The starting design was a 94-residue helical minibinder that lay with its second and third helices against the transcriptional activator protein IrlR.

Target sequence: MRILIVEDEAKMASYLRKGLTEASYTVDVAENGKDGLFLALHEDFDLVVLDVMLPELDGFEVLRRLRAQKQTPVLLLTARDAIEDKVAGLELGADDYLLKPFAYAEFLARIRSLLRRAPRNVRDILHVADLEIDLLKRRVRRADARIDLTAQEFALLQLLAEREGEVLTRTFITSQIWDMNFDSDTNVVDAAIKRLRAKIDNAYEKKLIHTIRGMGYVLEDRS

Starting binder sequence: MSEEERREVEELQRELEELLREFQEAIEEFEDFPDISDYLDRGVEILRRARRILRELARVVDPEDREEYERLERRLFDLLREMIRIVREALRRQ

Structure prediction before any mutation:
């Protein structure tokens, strides 16, 4: 699968390219809107990651011109949280958007969602005891009760569930959930786990999120 | 079109119709959302899935089934337009 990244900031482009290459995608990078549009029109990509904030030919204009000819899936990257910018992107034909700064795990999850065919469900639903995670619909249930998570909380839960039974260190979780250029201490992981526990564990007798002292966190059924 | 391709088209159409019903329900539930951003994010999630199915249908639908494809595409567009109208109206009231 080939992905085009259109991003003028070299650190961001390198960060995304490295991550997607490690996930076994073939990645091309365009450093401006003009080159990005040329590549997207003249080569066959399965997905375009498109920064809105590009010099000269901005991402909205790239998207408008791309949509005159192609329906290649587009993930918009935006630094602006204004609802009008999200609406403008959707009107122009974007498939999804992601607010900067974002975690690599959240970015990868959106890429996978955009590239996945509509599957026959079973592999896109994760189960840990009575916890159910629908990766496609981004819905979580515990004991048949719907649980509403923020995007970050969902990404954290998904990371833990995809590696069920594996102890994840705070450093690893930080690298997957928080931006690699974000210099955070590991206390953000503990705070995020606490918030996640409040929603999926605290009201239930069977706890699924476990602290492994000195090592990190694990999601598993410890009957 | 082969029997397998026809079955695939019918299945994709059924999934898209279910998504469009879900989208319409989400639009009607606007006042149940704590803020406009959450409402919009819900709609985007459904839109993403629906557009993927439309792309799959565009590869396999034959000319005889194009009218139904275009009907489903128009319905998705109309729902998107309605969601956007509601969001914009809500923003003007704030």
């Amino acid at each position: 699968m080939r992905i085009l990244i259109v991003e003028d900031e070299a650190k961001m482009a390198s960060y995304l390219r490295k991550g997607l290459t490690e996930a076994s995608y073939t990645v091309d990078v365009a450093e401006n809107g003009k080159d990005g549009l040329f590549l997207a029109l003249h080569e066959d990509f399965d997905l375009v990651v498109l920064d809105v904030m590009l010099p000269e030919l901005d991402g909205f204009e790239v998207l408008r011109r791309l949509r005159a000819q192609k329906q290649t899936p587009v993930l918009l990257l935006t630094a602006r949280d204004a609802i009008e910018d999200k609406v403008a992107g959707l009107e122009l034909g974007a498939d999804d958007y992601l607010l900067k700064p974002f975690a690599y795990a959240e970015f990868l999850a959106r890429i996978r969602s955009l590239l996945r065919r509509a599957p026959r469900n079973v592999r896109d639903i994760l189960h840990v005891a009575d916890l159910e995670i629908d990766l496609l619909k981004r819905r979580v249930r515990r004991a048949d009760a719907r649980i509403d998570l923020t995007a970050q909380e969902f990404a954290l839960l998904q990371l833990l569930a995809e590696r069920e039974g594996e102890v994840l260190t705070r450093t690893f979780i930080t690298s997957q959930i928080w931006d690699m250029n974000f210099d955070s201490d590991t206390n953000v992981v503990d705070a995020a786990i606490k918030r996640l526990r409040a929603k999926i564990d605290n009201a239930y007798e069977k706890k699924l999120i476990h602290t492994i002292r000195g090592m990190g966190y694990v999601l598993e059924d410890r009957s | 079109m082969s029997e397998e391709e026809r079955r695939e088209v019918e299945e994709l159409q059924r999934e898209l119709e279910e998504l469009l019903r879900e989208f319409q329900e989400a639009i009607e539930e606007f006042e149940d959302f704590p803020d406009i951003s959450d409402y919009l994010d819900r709609g985007v999630e459904i839109l993403r899935r629906a557009r993927r199915i439309l792309r799959e249908l565009a590869r396999v639908v034959d000319p005889e089934d194009r009218e139904e494809y275009e009907r489903l595409e128009r319905r998705l567009f109309d729902l998107l337009r309605e969601m956007i109208r509601i969001v914009r109206e809500a923003l003007r009231r704030q």

Binder residues Ile36, Leu40, Val44, Ile84 and Leu91 covered a hydrophobic patch around target Ile83, Val87 and Leu90. Salt bridges flanked it, linking binder Asp41 to target Lys86 and binder Arg88 to target Glu84 and Glu91. Further along helix 2, binder Arg48 paired with target Asp96, and binder Arg51 and Arg55 with target Asp95. All structures and effects on binding described here were computed, not measured.

The variant p.Glu73Tyr was predicted to be severely damaging. Binder Glu73, in helix 3, had no stable contact with the target, and with tyrosine there the complex could not be modelled reliably. The contacts offered no explanation, and the starting sequence remained the working design.

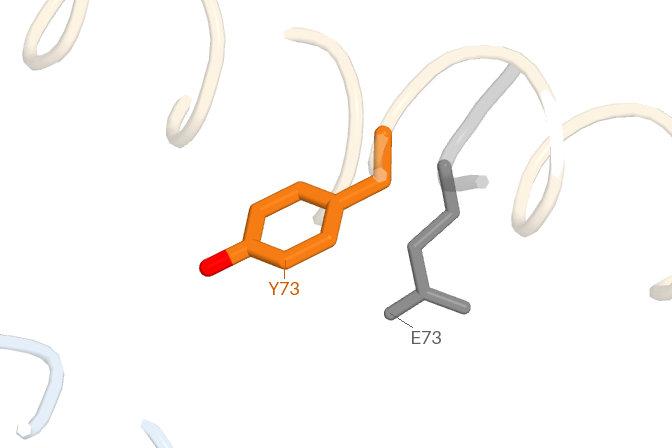
The site of p.Glu73Tyr, with the old side chain gray and the new one orange; target residues, blue in close-ups, are too distant to appear here. Throughout, dashed lines are the polar contacts of just the one model drawn; the text counts only contacts that most of the models share.

Predicted binding was improved by p.Leu47Asn, which entered the working design. Leucine at this helix 2 position had only grazed target Leu90, whereas asparagine rested against it and hydrogen-bonded to the backbone of target Ala94. A compact amide probably suited this border between hydrophobic surface and exposed backbone. The gain came although binder Arg51 lost its hydrogen bond to target Gly93, and binder Arg88 its salt bridge to target Glu84.

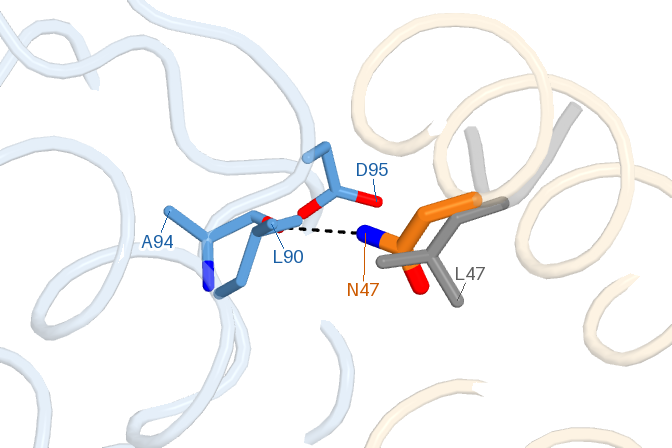
The substitution p.Leu47Asn beside target Leu90, Ala94 and Asp95.

With p.Arg59Trp, predicted binding was reduced, and arginine was kept. Binder Arg59, in helix 2, had sat near the like charge of target Arg117, while tryptophan found no lasting partner. Relieving that repulsion might have been expected to help, so the contacts left the loss unexplained.

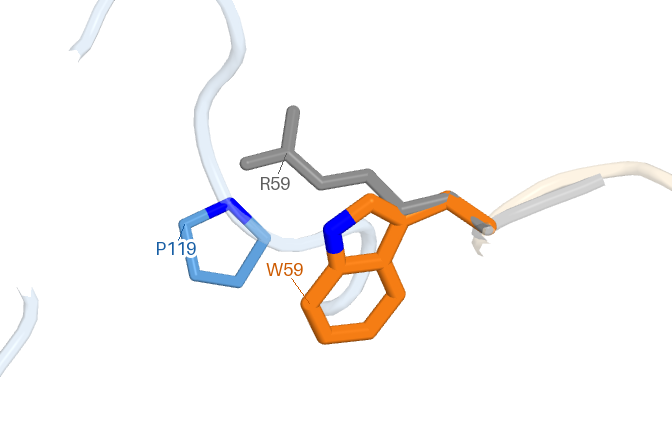
The substitution p.Arg59Trp near target Pro119, with the old binder overlaid on the new pose.

The pair p.Val44Ile + p.Arg52Gln was predicted to be advantageous, and both helix 2 substitutions were carried forward. Valine had lain against target Leu90 and Tyr97; the larger isoleucine met Leu90 and Lys86. Arginine had only brushed target Arg116 and Ala118, whereas glutamine hydrogen-bonded to the backbone of target Ser113. Binder Ser37 lost its hydrogen bond to target Lys86. Fuller hydrophobic packing or a neutral donor beside a basic loop could have helped, but the effects were not separated.

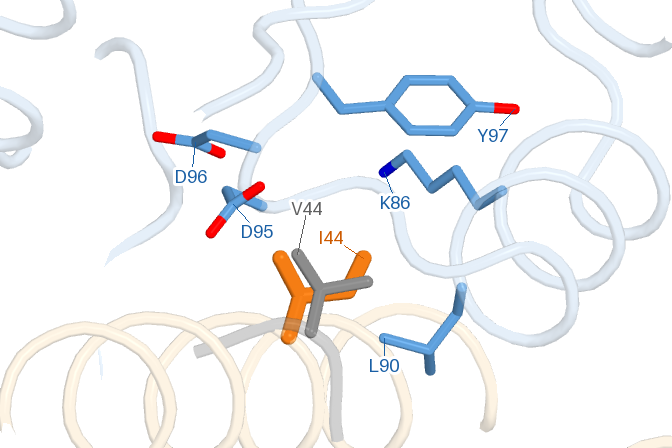
The substitution p.Val44Ile among target Lys86, Leu90, Asp95, Asp96 and Tyr97.

The substitution p.Asp65Glu left predicted binding unchanged and was not adopted. Neither acid engaged the target from this helix 3 position.

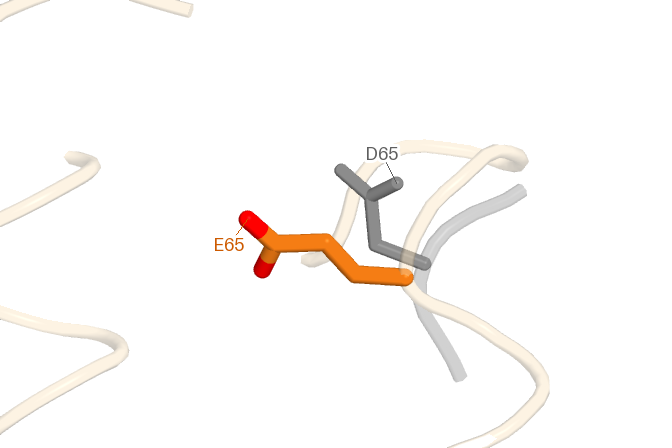
The site of p.Asp65Glu, with no target residue near enough to draw.

Together, p.Leu12Trp + p.Arg55Tyr were predicted to be damaging and were set aside. In helix 1, leucine had scarcely reached target Ala118, while tryptophan spread over target Arg117, Ala118 and Pro119 and bonded to the Ala118 backbone. In helix 2, tyrosine kept the contact with target Pro73 and added Gln71, but gave up the salt bridge to target Asp95. Losing that charge pair may have outweighed the added packing, although neither substitution was tested alone.

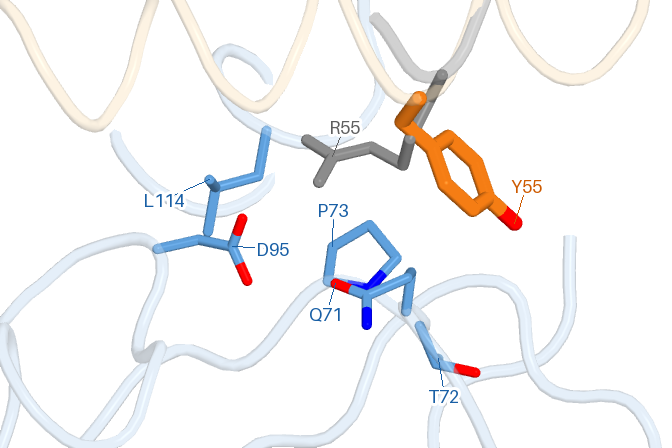
The substitution p.Arg55Tyr with target Gln71, Pro73 and Asp95 among its neighbours.

The helix 2 charge reversal p.Arg49Asp was predicted to be tolerated, but was not retained. Arginine had leaned on target Leu136 and Lys137, close to the lysine's positive charge; aspartate made no persistent contact. Lost packing and relieved repulsion may have cancelled.

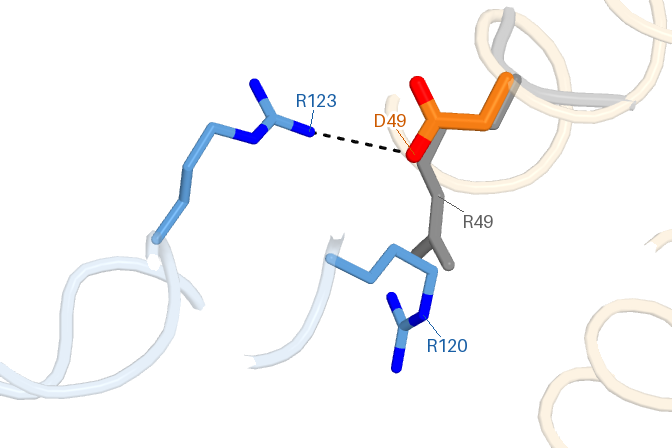
The substitution p.Arg49Asp with target Arg120 and Arg123, the old binder superimposed on the new pose.

Predicted binding was reduced by p.Arg48Asn, so the arginine stayed. From helix 2 it had contacted target Asp96 and Leu114 and hydrogen-bonded to target Ser113 and the Leu136 backbone, despite the nearby charge of target Arg138. Asparagine offered only a hydrogen bond to Asp96 and was presumably too short to span these partners.

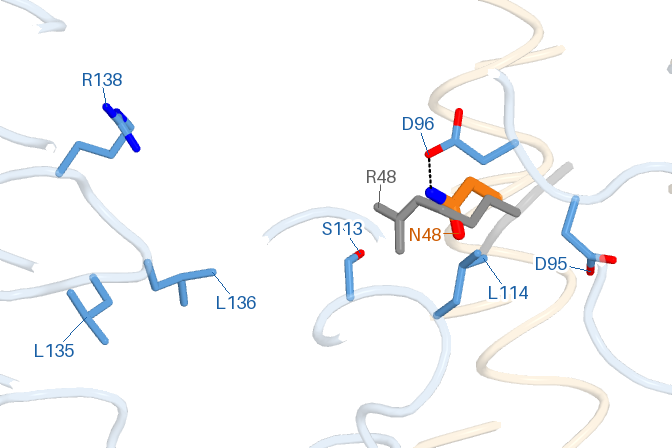
The substitution p.Arg48Asn amid target residues including Asp96, Ser113, Leu114 and Leu136.

The variant p.Asn47Tyr was predicted to be strongly damaging and was dropped. Tyrosine still met target Leu90 but lacked the hydrogen bond to target Ala94. Nearby, binder Ile44 parted from target Lys86, binder Arg48 from target Leu114, and binder Arg51 lost its bond to target Gln71. The bulky ring seemed to disturb the seating of helix 2, consistent with the earlier preference for asparagine over leucine.

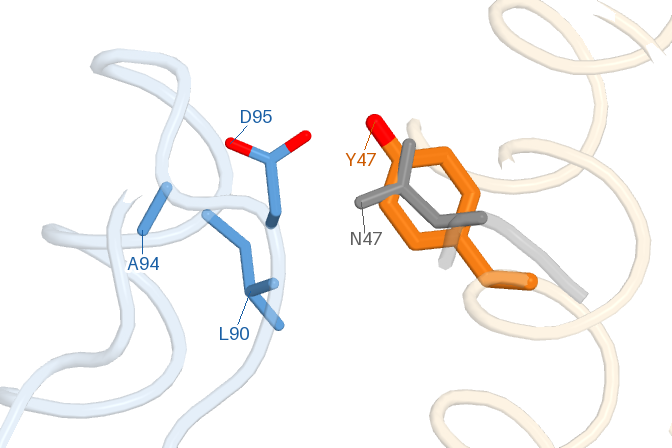
The substitution p.Asn47Tyr beside target Leu90, Ala94 and Asp95.

For p.Arg42Trp + p.Glu45Tyr, both in helix 2, predicted binding was essentially unchanged, and neither was kept. Tryptophan exchanged an approach to the like-charged target Arg139 for glancing contacts with target Leu135, Leu136 and Arg138. Glutamate had rested on target Lys137, whereas tyrosine lay against target Leu135 and hydrogen-bonded to target Asp124. These peripheral contacts appeared to be worth about as much as those they replaced.

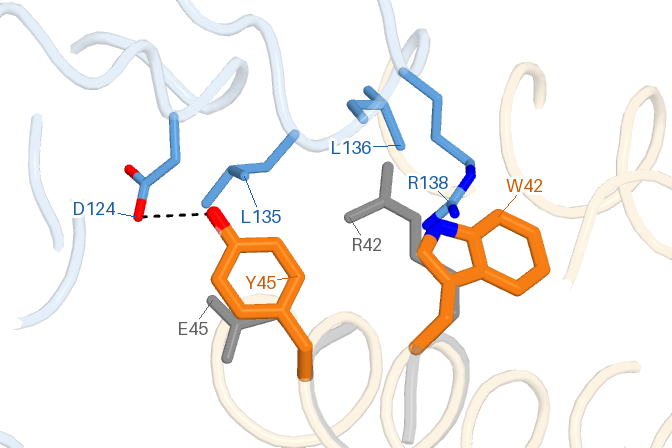
The pair p.Arg42Trp + p.Glu45Tyr with target Asp124, Leu135, Leu136 and Arg138, the old binder overlaid on the new pose.

In helix 3, p.Met83Phe was predicted to be advantageous and joined the working design. Methionine had only skimmed target Leu90, while phenylalanine packed against it, the rigid ring probably covering this hydrophobic side chain more fully. Binder Arg88 also settled onto target Val87, and binder Arg55 bonded to the backbone of target Gln71, although binder Asn47 lost its bond to target Ala94.

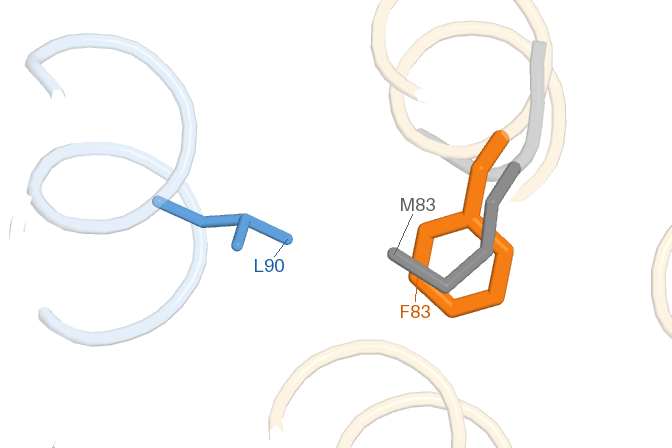
The substitution p.Met83Phe next to target Leu90.

Tried again on this background, p.Glu73Tyr reduced predicted binding and was discarded. Glutamate had still made no stable contact, and tyrosine merely grazed target Gln71. Binder Arg48 lost its salt bridge to target Asp96, suggesting an indirect cost, though the reason this position resisted tyrosine in both backgrounds remained unclear.

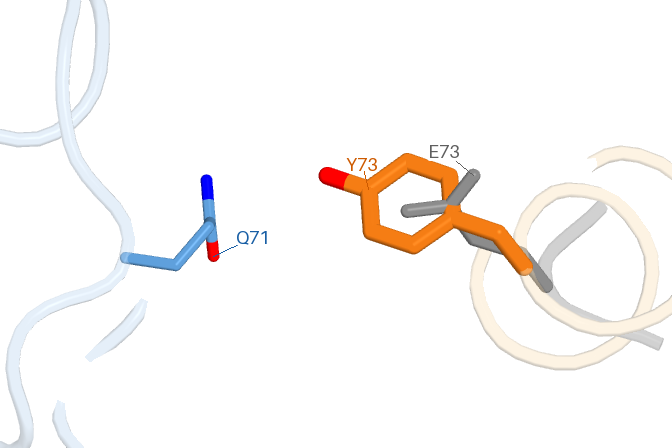
The substitution p.Glu73Tyr near target Gln71.

The variant p.Leu76Phe was predicted to be tolerated, and the working design stood. Neither side chain held a target contact from helix 3. Elsewhere, binder Glu11 paired with target Arg120 and binder Asn47 regained its bond to target Ala94, without evident benefit.

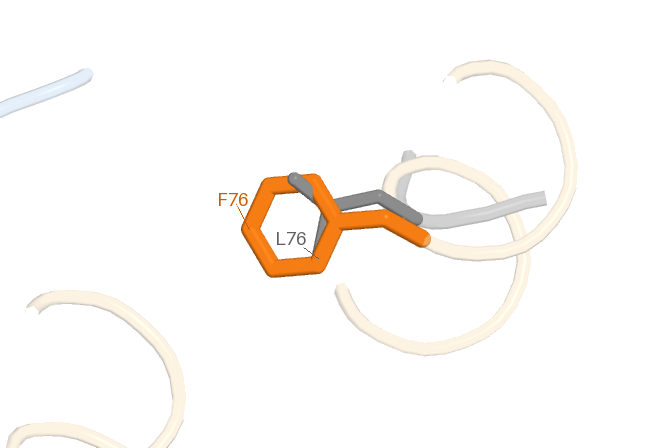
The site of p.Leu76Phe, with no target residue within drawing distance.

Predicted binding stayed about level with p.Glu15Arg, which was not taken forward. Both side chains reached from helix 1 to target Pro119, and arginine added a hydrogen bond to its backbone. At the rim of an interface, such a bond may do little more than replace one to water.

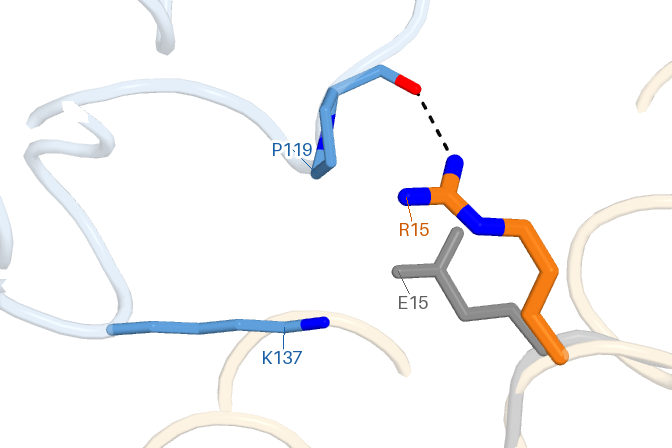
The substitution p.Glu15Arg with target Pro119 and Lys137.

The substitution p.Phe77Gln was predicted to be neutral and was left out. Neither ring nor amide engaged the target from this helix 3 site. Binder Arg51 gained packing against target Asp95, while binder Arg55 lost its backbone bond to target Gln71.

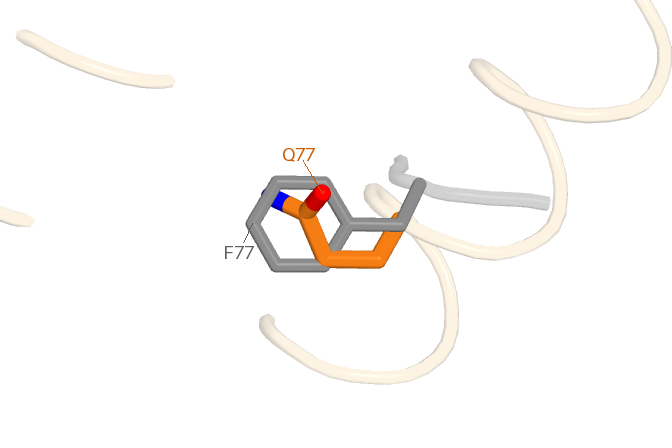
The site of p.Phe77Gln, with no target residue close enough to show.

With p.Ile53Val, predicted binding was unchanged, and isoleucine remained. This helix 2 position had no consistent target partner before or after, which probably made the loss of a methyl group unimportant.

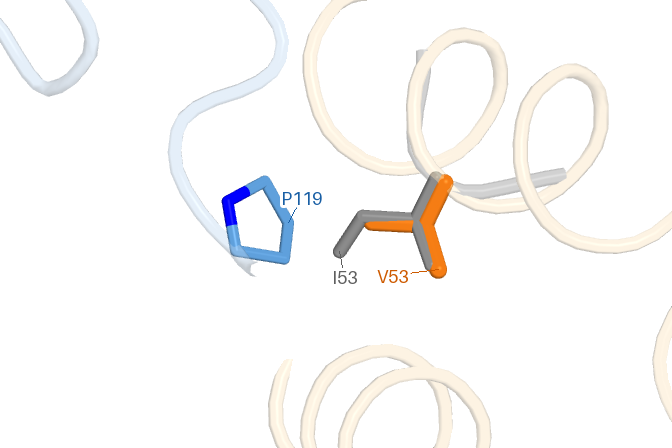
The substitution p.Ile53Val with target Pro119.

Predicted binding was greatly reduced by p.Leu80Phe, and leucine was retained. Both residues met target Leu90 from helix 3. With the ring present, however, binder Ile44, Asn47 and Arg51 lost their packing against target Lys86, Leu90 and Gly93, respectively, while binder Ile84 and Leu91 gained contact with target Val87 and Glu84. The extra bulk may have tipped the binder toward helix 3 at the expense of helix 2.

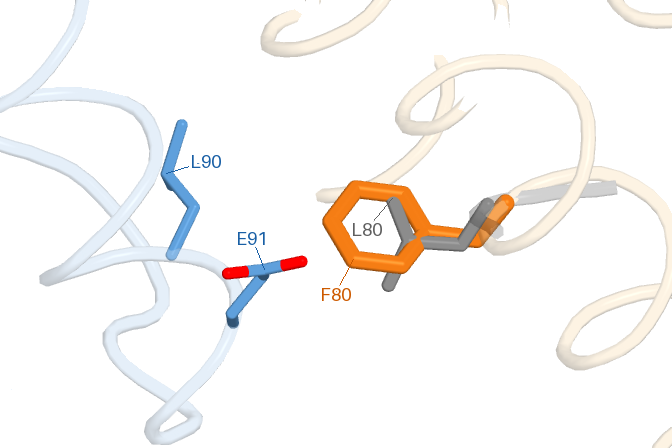
The substitution p.Leu80Phe beside target Leu90 and Glu91.

The variant p.Asp38Glu was predicted to be tolerated and was not adopted. Neither acid made a lasting target contact from helix 2. Binder Arg42 and Arg49 came near the like charges of target Arg139 and Lys137 at no apparent cost.

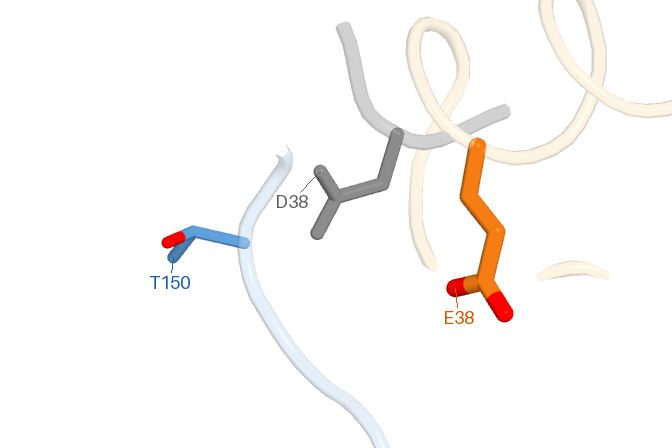
The substitution p.Asp38Glu with target Thr150.

The best design overall carried p.Val44Ile + p.Leu47Asn + p.Arg52Gln + p.Met83Phe. Its predicted binding was greatly improved over the start, and its interface was modelled with confidence.

Final binder sequence: MSEEERREVEELQRELEELLREFQEAIEEFEDFPDISDYLDRGIEINRRARQILRELARVVDPEDREEYERLERRLFDLLREFIRIVREALRRQ

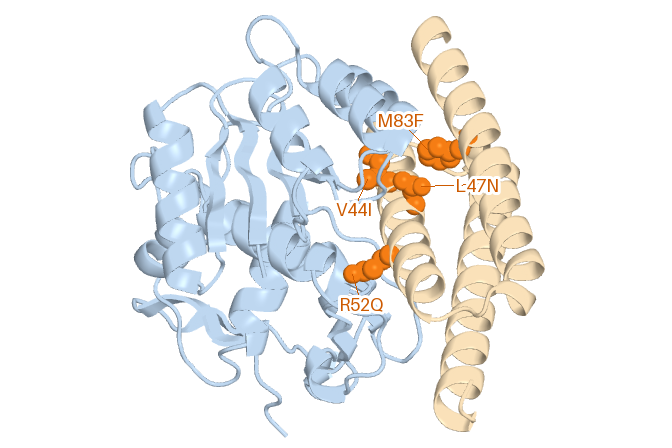
The whole final complex, with the target pale blue, the binder pale orange and the side chains that differ from the start as orange spheres.

The predictions favored a closely fitted hydrophobic cover over target Ile83, Val87 and Leu90, supplied by binder Leu40, Ile44, Leu80, Phe83, Ile84 and Leu91. Around target Leu90, the preferred size depended on the binder position: an aromatic ring at 83, leucine at 80 and a compact amide at 47. Isoleucine at 44 and a backbone-bonding glutamine at 52 were favored as a pair. Complementary charges completed the modelled interface, with binder Arg48, Arg51 and Arg55 facing target Asp95 and Asp96, binder Asp41 facing target Lys86, and binder Arg88 facing target Glu91.

On the binder, the predictions argued against tyrosine at 47 or 73, phenylalanine at 80, tryptophan at 59, shortening Arg48 to asparagine, and combining tyrosine at 55 with tryptophan at 12. Added contacts at the periphery brought no predicted gain, and every favored variant included a change beside target Leu90.